Interviewer: A phenylalanine sits amid the helical binding site on our target, a DUF2007 domain-containing protein from Bacteroidota.

The target sequence is: MHHKLLYIAATPIEADLIASFLESQSIRTTLEHYQMASVLPVGGDLSIKILVHEAQWERAFELLKTYVQQEKEDN

The starting 74-residue minibinder is: MSRRLSRREYIREIRRALRLFEEAAREEEDPEPAERFRRKVEEYIEQARRYSDEEFARAARTLIRLLRAARAAQ

A model of the two together, with the target as the first chain:
């Protein structure tokens, strides 16, 4: 069973909100904390990988498409 | 969000975005996904009472953008 990377959240709060939305839409998520050996978190923020099973990945991506586009525009 | 808002103002904006999402979702055959997300949004607002003002504002802006994206996906 393969999980695919959907999104990398900049903060735990962002990750929690996105995961809660996807779970409400019956999409199961897994959160992995990004911690590199020997590297300390900057500003207390950790990058969090949001993973989704490959069977649901395309639907999850379509649900987040607009969110991802707006995030890029704000940067 | 062009200005810094108070917590009360952010909660009002979150709930407005939620209502608009729910209105769009009512045109769908299954209302349950939208109802589940409404419950999670309200739970999140309650939990967020413990955040600093800065953390609350960041979370609120994220949630509003997510609700708007969710509405667009309907």
């Amino acid at each position: 069973m393969h999980h695919k990377l959907l999104y990398i959240a900049a903060t735990p709060i962002e990750a929690d909100l996105i995961a809660s939305f996807l779970e409400s839409q019956s999409i199961r998520t897994t959160l992995e904390h990004y911690q590199m050996a020997s590297v300390l978190p900057v500003g207390g923020d950790l990058s969090i990988k949001i993973l989704v099973h490959e069977a649901q990945w395309e639907r999850a991506f379509e649900l987040l498409k607009t969110y991802v586009q707006q995030e890029k525009e704000d940067n | 969000m062009s200005r810094r808002l108070s917590r009360r103002e952010y909660i009002r904006e979150i709930r407005r975005a939620l209502r608009l999402f729910e209105e769009a979702a009512r045109e769908e055959e299954d209302p349950e996904p939208a109802e589940r997300f409404r419950r999670k949004v309200e739970e999140y607002i309650e939990q967020a009472r413990r955040y600093s003002d800065e953390e609350f504002a960041r979370a609120a802006r994220t949630l509003i953008r997510l609700l708007r994206a969710a509405r667009a996906a309907q």

How do they meet?

Designer: That phenylalanine, target F21, touches binder F37 on helix 2 and L66 and A70 on helix 3. Target I13, L17, I18 and Y67 extend the nonpolar surface. All structures and binding effects here are computed predictions, not measurements. Each variant is compared with the template, the best design so far.

Interviewer: What do Y44R, L66F and A70M do to the binder?

Designer: They are predicted to weaken binding. Position 44 trades packing against target L17 for a salt bridge to D16. The larger F66 and M70 reach target L64, but binder T62 loses target Y67, perhaps because the added bulk displaces helix 3.

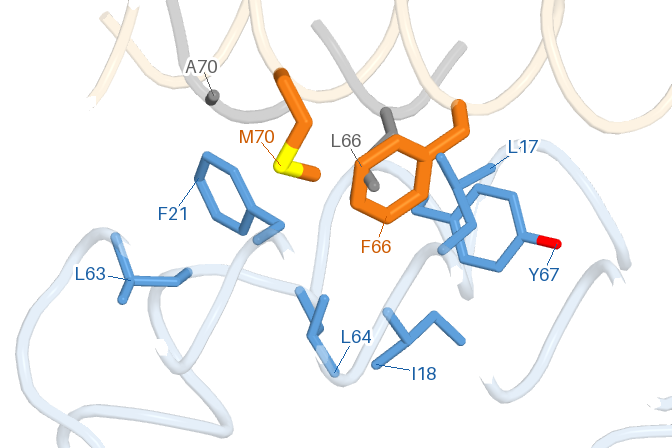
L66F and A70M near target F21 and L64, with old side chains gray, new ones orange and target residues blue. Here and below, any dashes link polar atoms that lie close in one sampled model; the text follows the consensus of the predictions, so the two can differ.

Interviewer: And P33K, A59I and A70G?

Designer: This variant is expected to be a stronger binder and becomes the template. On helix 2, K33 rests against target S24, replacing a backbone hydrogen bond to Q25. On helix 3, I59 meets target I13, which alanine only grazed, while G70 largely releases target F21. Binder K40 and Y44 gain a salt bridge and a hydrogen bond, respectively, to target D16. The helices may sit better, though no single change can take credit.

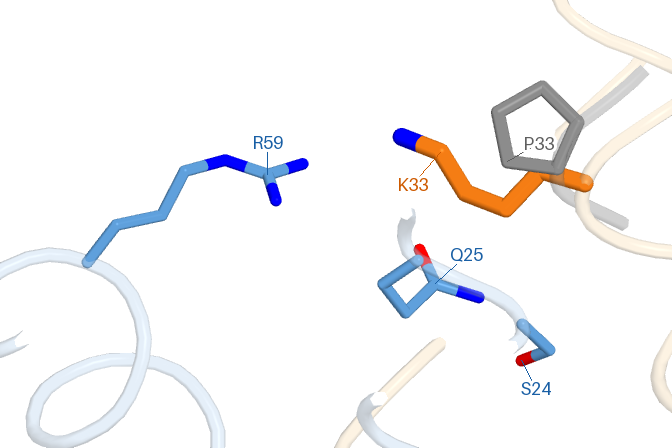
P33K beside target S24 and Q25.

Interviewer: What about I59S with A73E?

Designer: The pair is predicted to weaken binding. Little serine scarcely reaches target I13, and both bonds to target D16 disappear. E73, near the end of helix 3, hydrogen bonds to target T66 but lies near target E62, whose like charge may repel it.

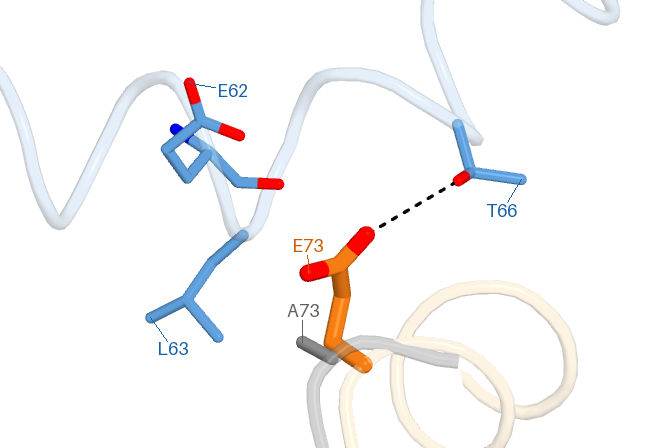
A73E with target E62, L63 and T66.

Interviewer: How do K33L, L63F and L66W fare?

Designer: They are predicted to weaken binding greatly, and no reliable binding arrangement emerges. In the template, binder L63 touches target L17, while L66 nestles among target L17, I18, F21 and Y67. Large rings may not fit there.

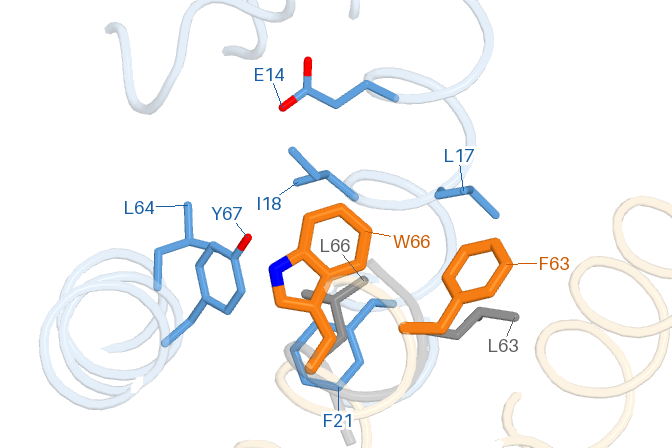
L66W and L63F near target L17, I18, F21 and Y67.

Interviewer: And F37N with I59R?

Designer: That is expected to be a much weaker binder, with no trustworthy placement. F37 ordinarily covers target S20, F21 and S24, and I59 covers target I13. Polar replacements plausibly sacrifice nonpolar packing on both helices.

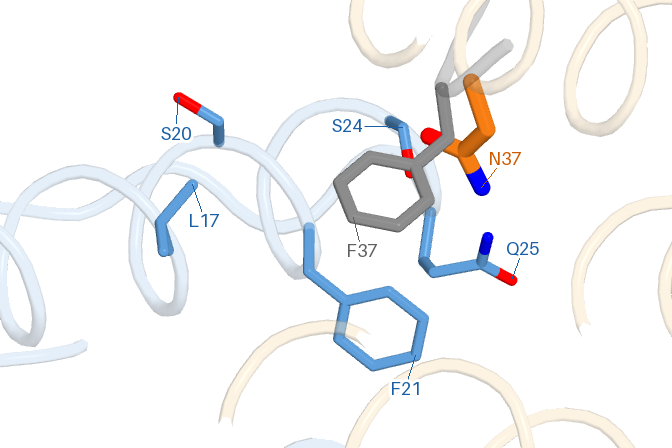
F37N laid onto the template's pose, near target S20, F21 and S24.

Interviewer: What happens with R65I and A69W on helix 3?

Designer: These changes are predicted to weaken binding sharply. I65 keeps touching target Y67 and Q70 but loses arginine's salt bridge to E71 and hydrogen bond to Y67's backbone. W69 touches target T66 alone, where alanine also met Y67. Lost polar bonds or excess bulk could be responsible.

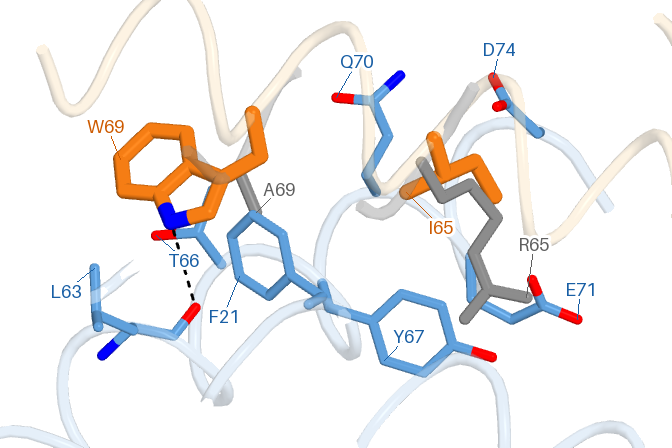
R65I and A69W with target T66, Y67, Q70 and E71.

Interviewer: And R36S with R68Q?

Designer: Predicted binding is about the same, so the template stays. Position 36 on helix 2 and position 68 on helix 3 only brush the target before and after. Binder F37 loses target S24 without evident cost.

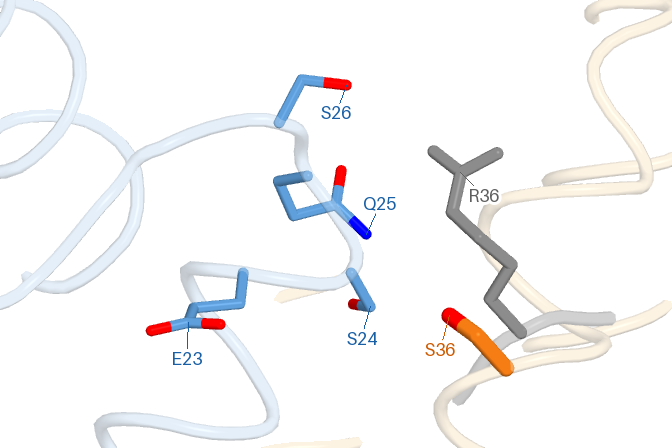
R36S near target E23 and S24.

Interviewer: What about K33L, Y51L and R68L?

Designer: This variant is expected to be a far weaker binder, and its placement is uncertain. In the template, K33 lies against target S24, while loop residue Y51 and R68 merely skim target I13 and Q70. Those modest contacts do not explain the large loss.

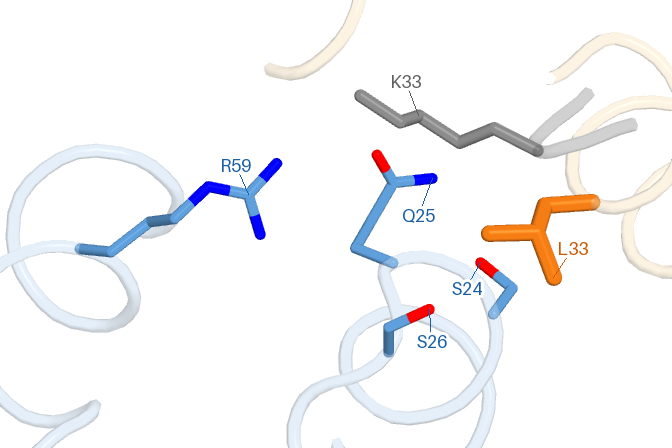
K33L laid onto the template's pose, near target S24, Q25 and S26.

Interviewer: And R36K, Y51W and R68L?

Designer: They too are predicted to weaken binding greatly. K36 has no lasting contact, W51 gains packing against target I13, and L68 still skims target Q70, so the contacts offer little explanation. Both variants with R68L fare badly, but neither isolates it.

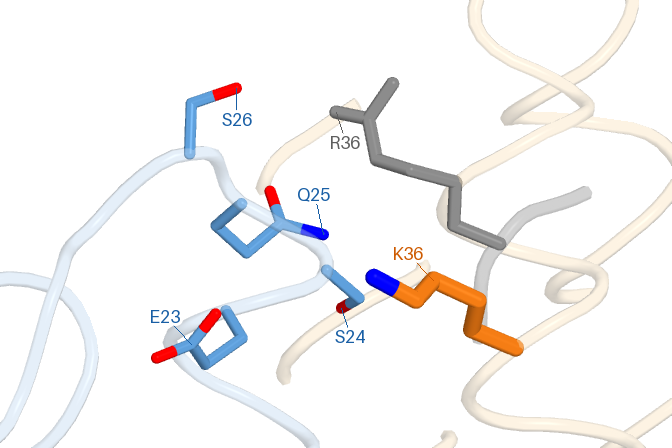
R36K near target E23 and S24.

Interviewer: What comes of K40L and I59M?

Designer: Binding is predicted to be essentially unchanged, and the template stands. L40 keeps target S20 but gives up the D16 salt bridge. M59 reaches target L17 as well as I13, and binder Y44 gains hydrogen bonds to target S20 and D16's backbone, which may compensate.

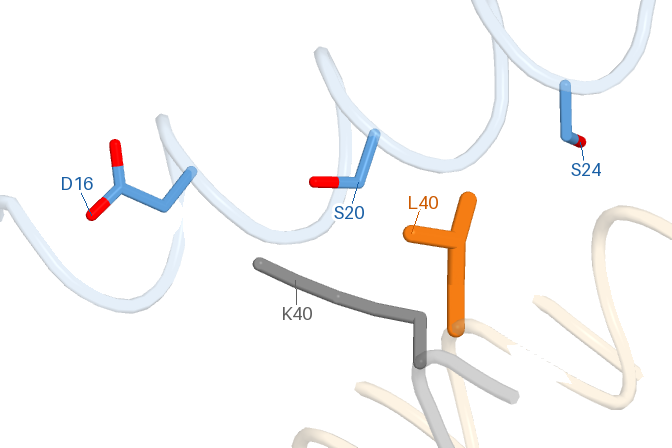
K40L with target D16 and S20.

Interviewer: And K33Y with I59F?

Designer: That is expected to be a weaker binder. Position 33 moves from target S24 to S26, and F59 touches target I13 and L17. Binder Y44 again gains hydrogen bonds, but K40 loses both target D16 and S20, possibly outweighing them.

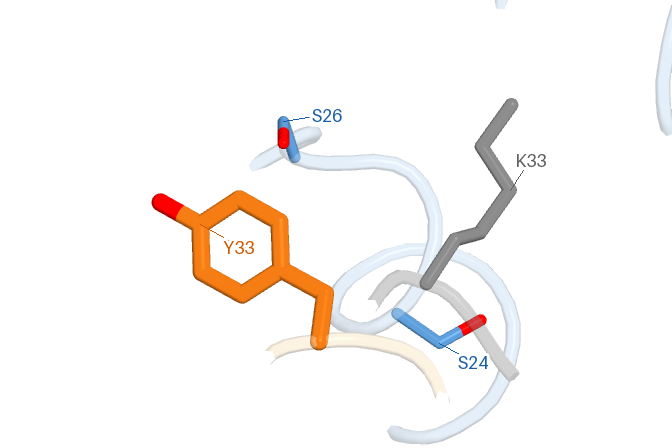
K33Y near target S24 and S26, with the template laid onto the new pose.

Interviewer: How about Y44L, T62I and A69L?

Designer: Together they are predicted to weaken binding severely. L44 retains target L17 but lacks the hydroxyl to bond with D16. On helix 3, I62 exchanges target L17 for the charged E14, while L69 adds target F21. The lost bond or crowding may be to blame.

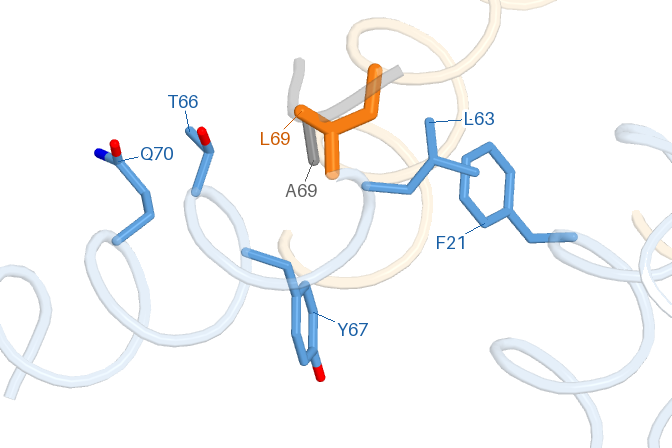
A69L with target F21, T66 and Y67.

Interviewer: What do M1L and R65I do?

Designer: They are predicted to strengthen binding, and this becomes the template. I65 trades arginine's polar bonds for packing across target T66, Y67 and Q70, while binder A69 lets go of T66 and Y67. L1, at the binder's tip, only grazes target Q70, so I65 seems the likelier contributor. That also casts suspicion on A69W in the earlier pairing.

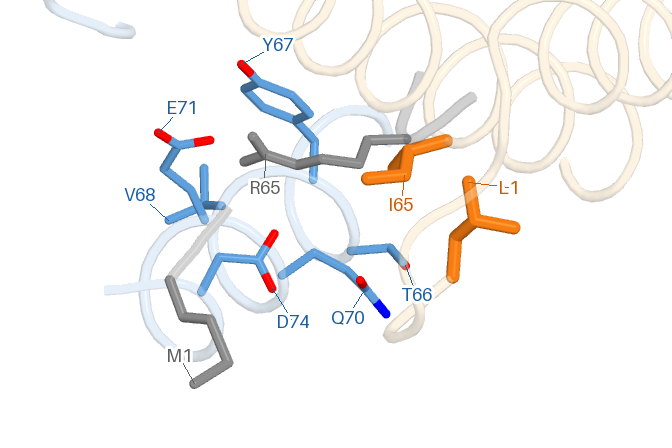
R65I and M1L with target T66, Y67 and Q70.

Interviewer: And D30T with F37I?

Designer: This is expected to be a much weaker binder. Loop position 30 loses a faint contact with target S26. I37 keeps target F21 but loses S20 and S24, and the binder shifts, suggesting that the broad ring helps seat helix 2.

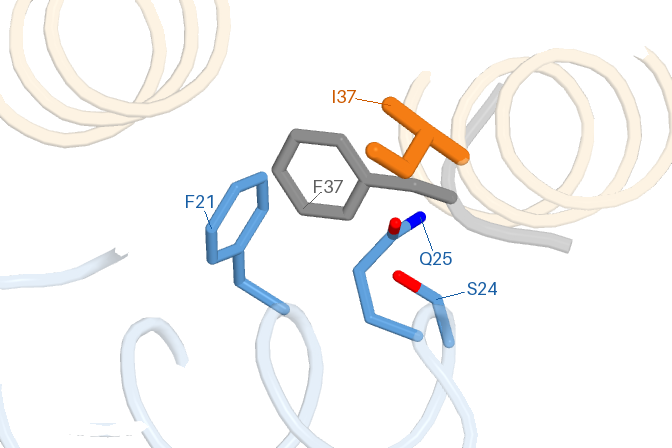
F37I near target F21 and S24, with the template laid onto the new pose.

Interviewer: What about D30L and Y44Q?

Designer: Predicted binding holds about level, so neither is kept. L30 makes no lasting contact. Q44 retains target L17 while losing I13 and the D16 hydrogen bond, and binder K40 picks up target L17. That hydrogen bond therefore looks dispensable.

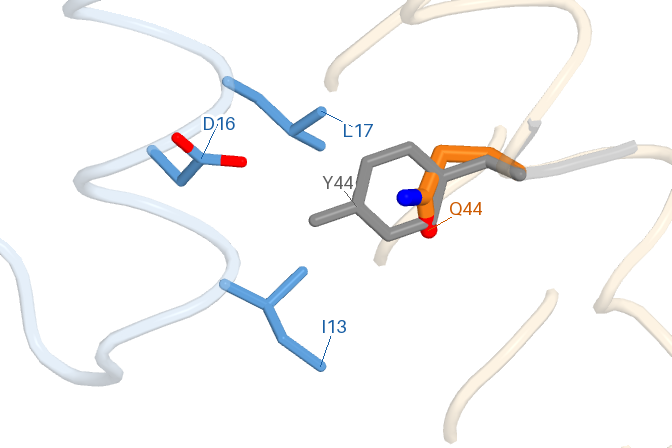
Y44Q with target I13, D16 and L17.

Interviewer: And F21K, on the binder's own helix 1, with I65L and L66F?

Designer: These are predicted to weaken binding drastically, leaving no dependable arrangement. The template's F21 only skirts target S24 and Q25, whereas I65 and L66 both press against target Y67. Enlarging position 66 again accompanies a loss, though the other changes may contribute.

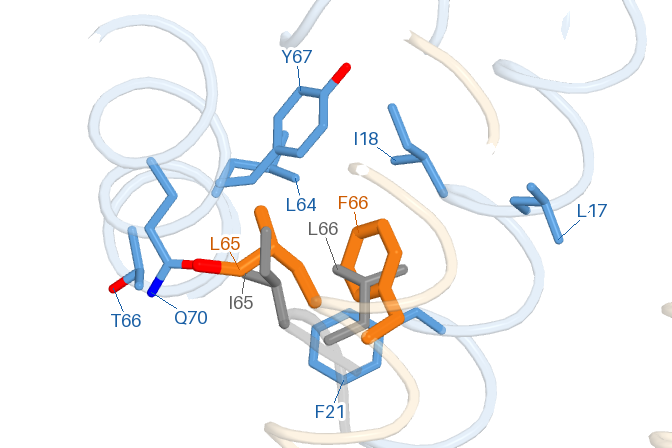
L66F and I65L with target L17, F21, Y67 and Q70.

Interviewer: How does binder F21Y with L66A fare?

Designer: It is expected to be a far weaker binder. Y21 gains packing against target F21 and hydrogen bonds to S24 and Q25. However, A66 keeps only target F21, losing L17, I18 and Y67. The binder shifts and its I59 leaves target I13. Alanine probably underfills the central space.

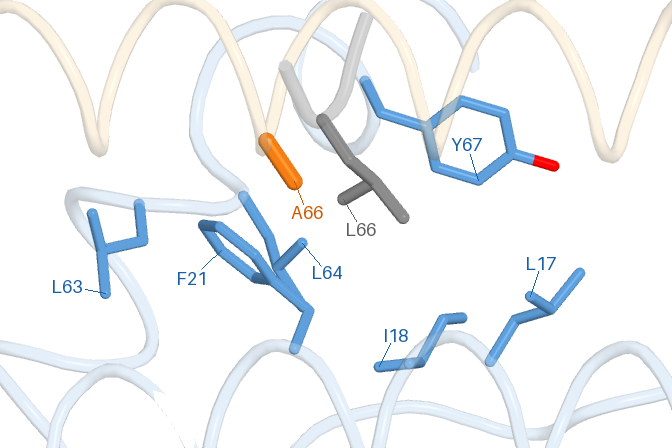
L66A among target L17, I18, F21 and Y67.

Interviewer: Which design comes out best?

Designer: The template carrying M1L, P33K, A59I, R65I and A70G. It is expected to be a much stronger binder than the starting design, with a confidently predicted interface.

Its sequence is: LSRRLSRREYIREIRRALRLFEEAAREEEDPEKAERFRRKVEEYIEQARRYSDEEFARIARTLIILLRAGRAAQ

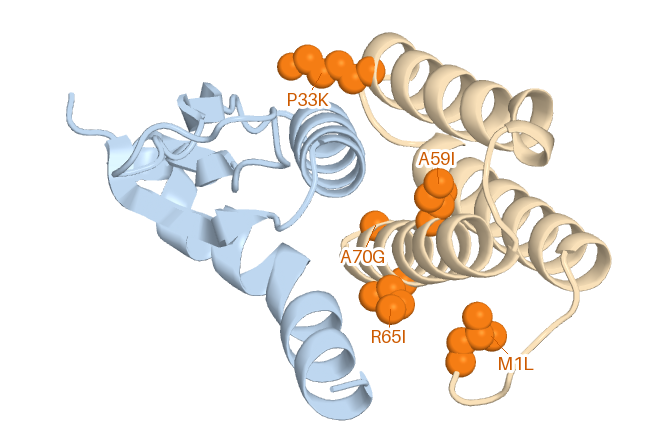
The final complex, with the target pale blue, the binder pale orange and side chains that differ from the start as orange spheres.

Interviewer: So what does this target want from a binder?

Designer: The predictions favor closely fitted nonpolar side chains, although grouped changes leave individual roles inferred. Helix 3 does best with leucine at 66 among target L17, I18, F21 and Y67, supported by binder T62 and L63. Isoleucine at 65 suits target T66, Y67 and Q70, and isoleucine or methionine at 59 covers target I13.

On helix 2, they favor phenylalanine at 37 against target F21 and lysine at 33 beside target S24. Binder K40 and Y44 engage target D16, though leucine and glutamine, respectively, are tolerated in separate variants.

They argue against rings or alanine at 66, bulk at 69, polar residues at 59, losing the ring at 37, and possibly leucine at 33 or 68.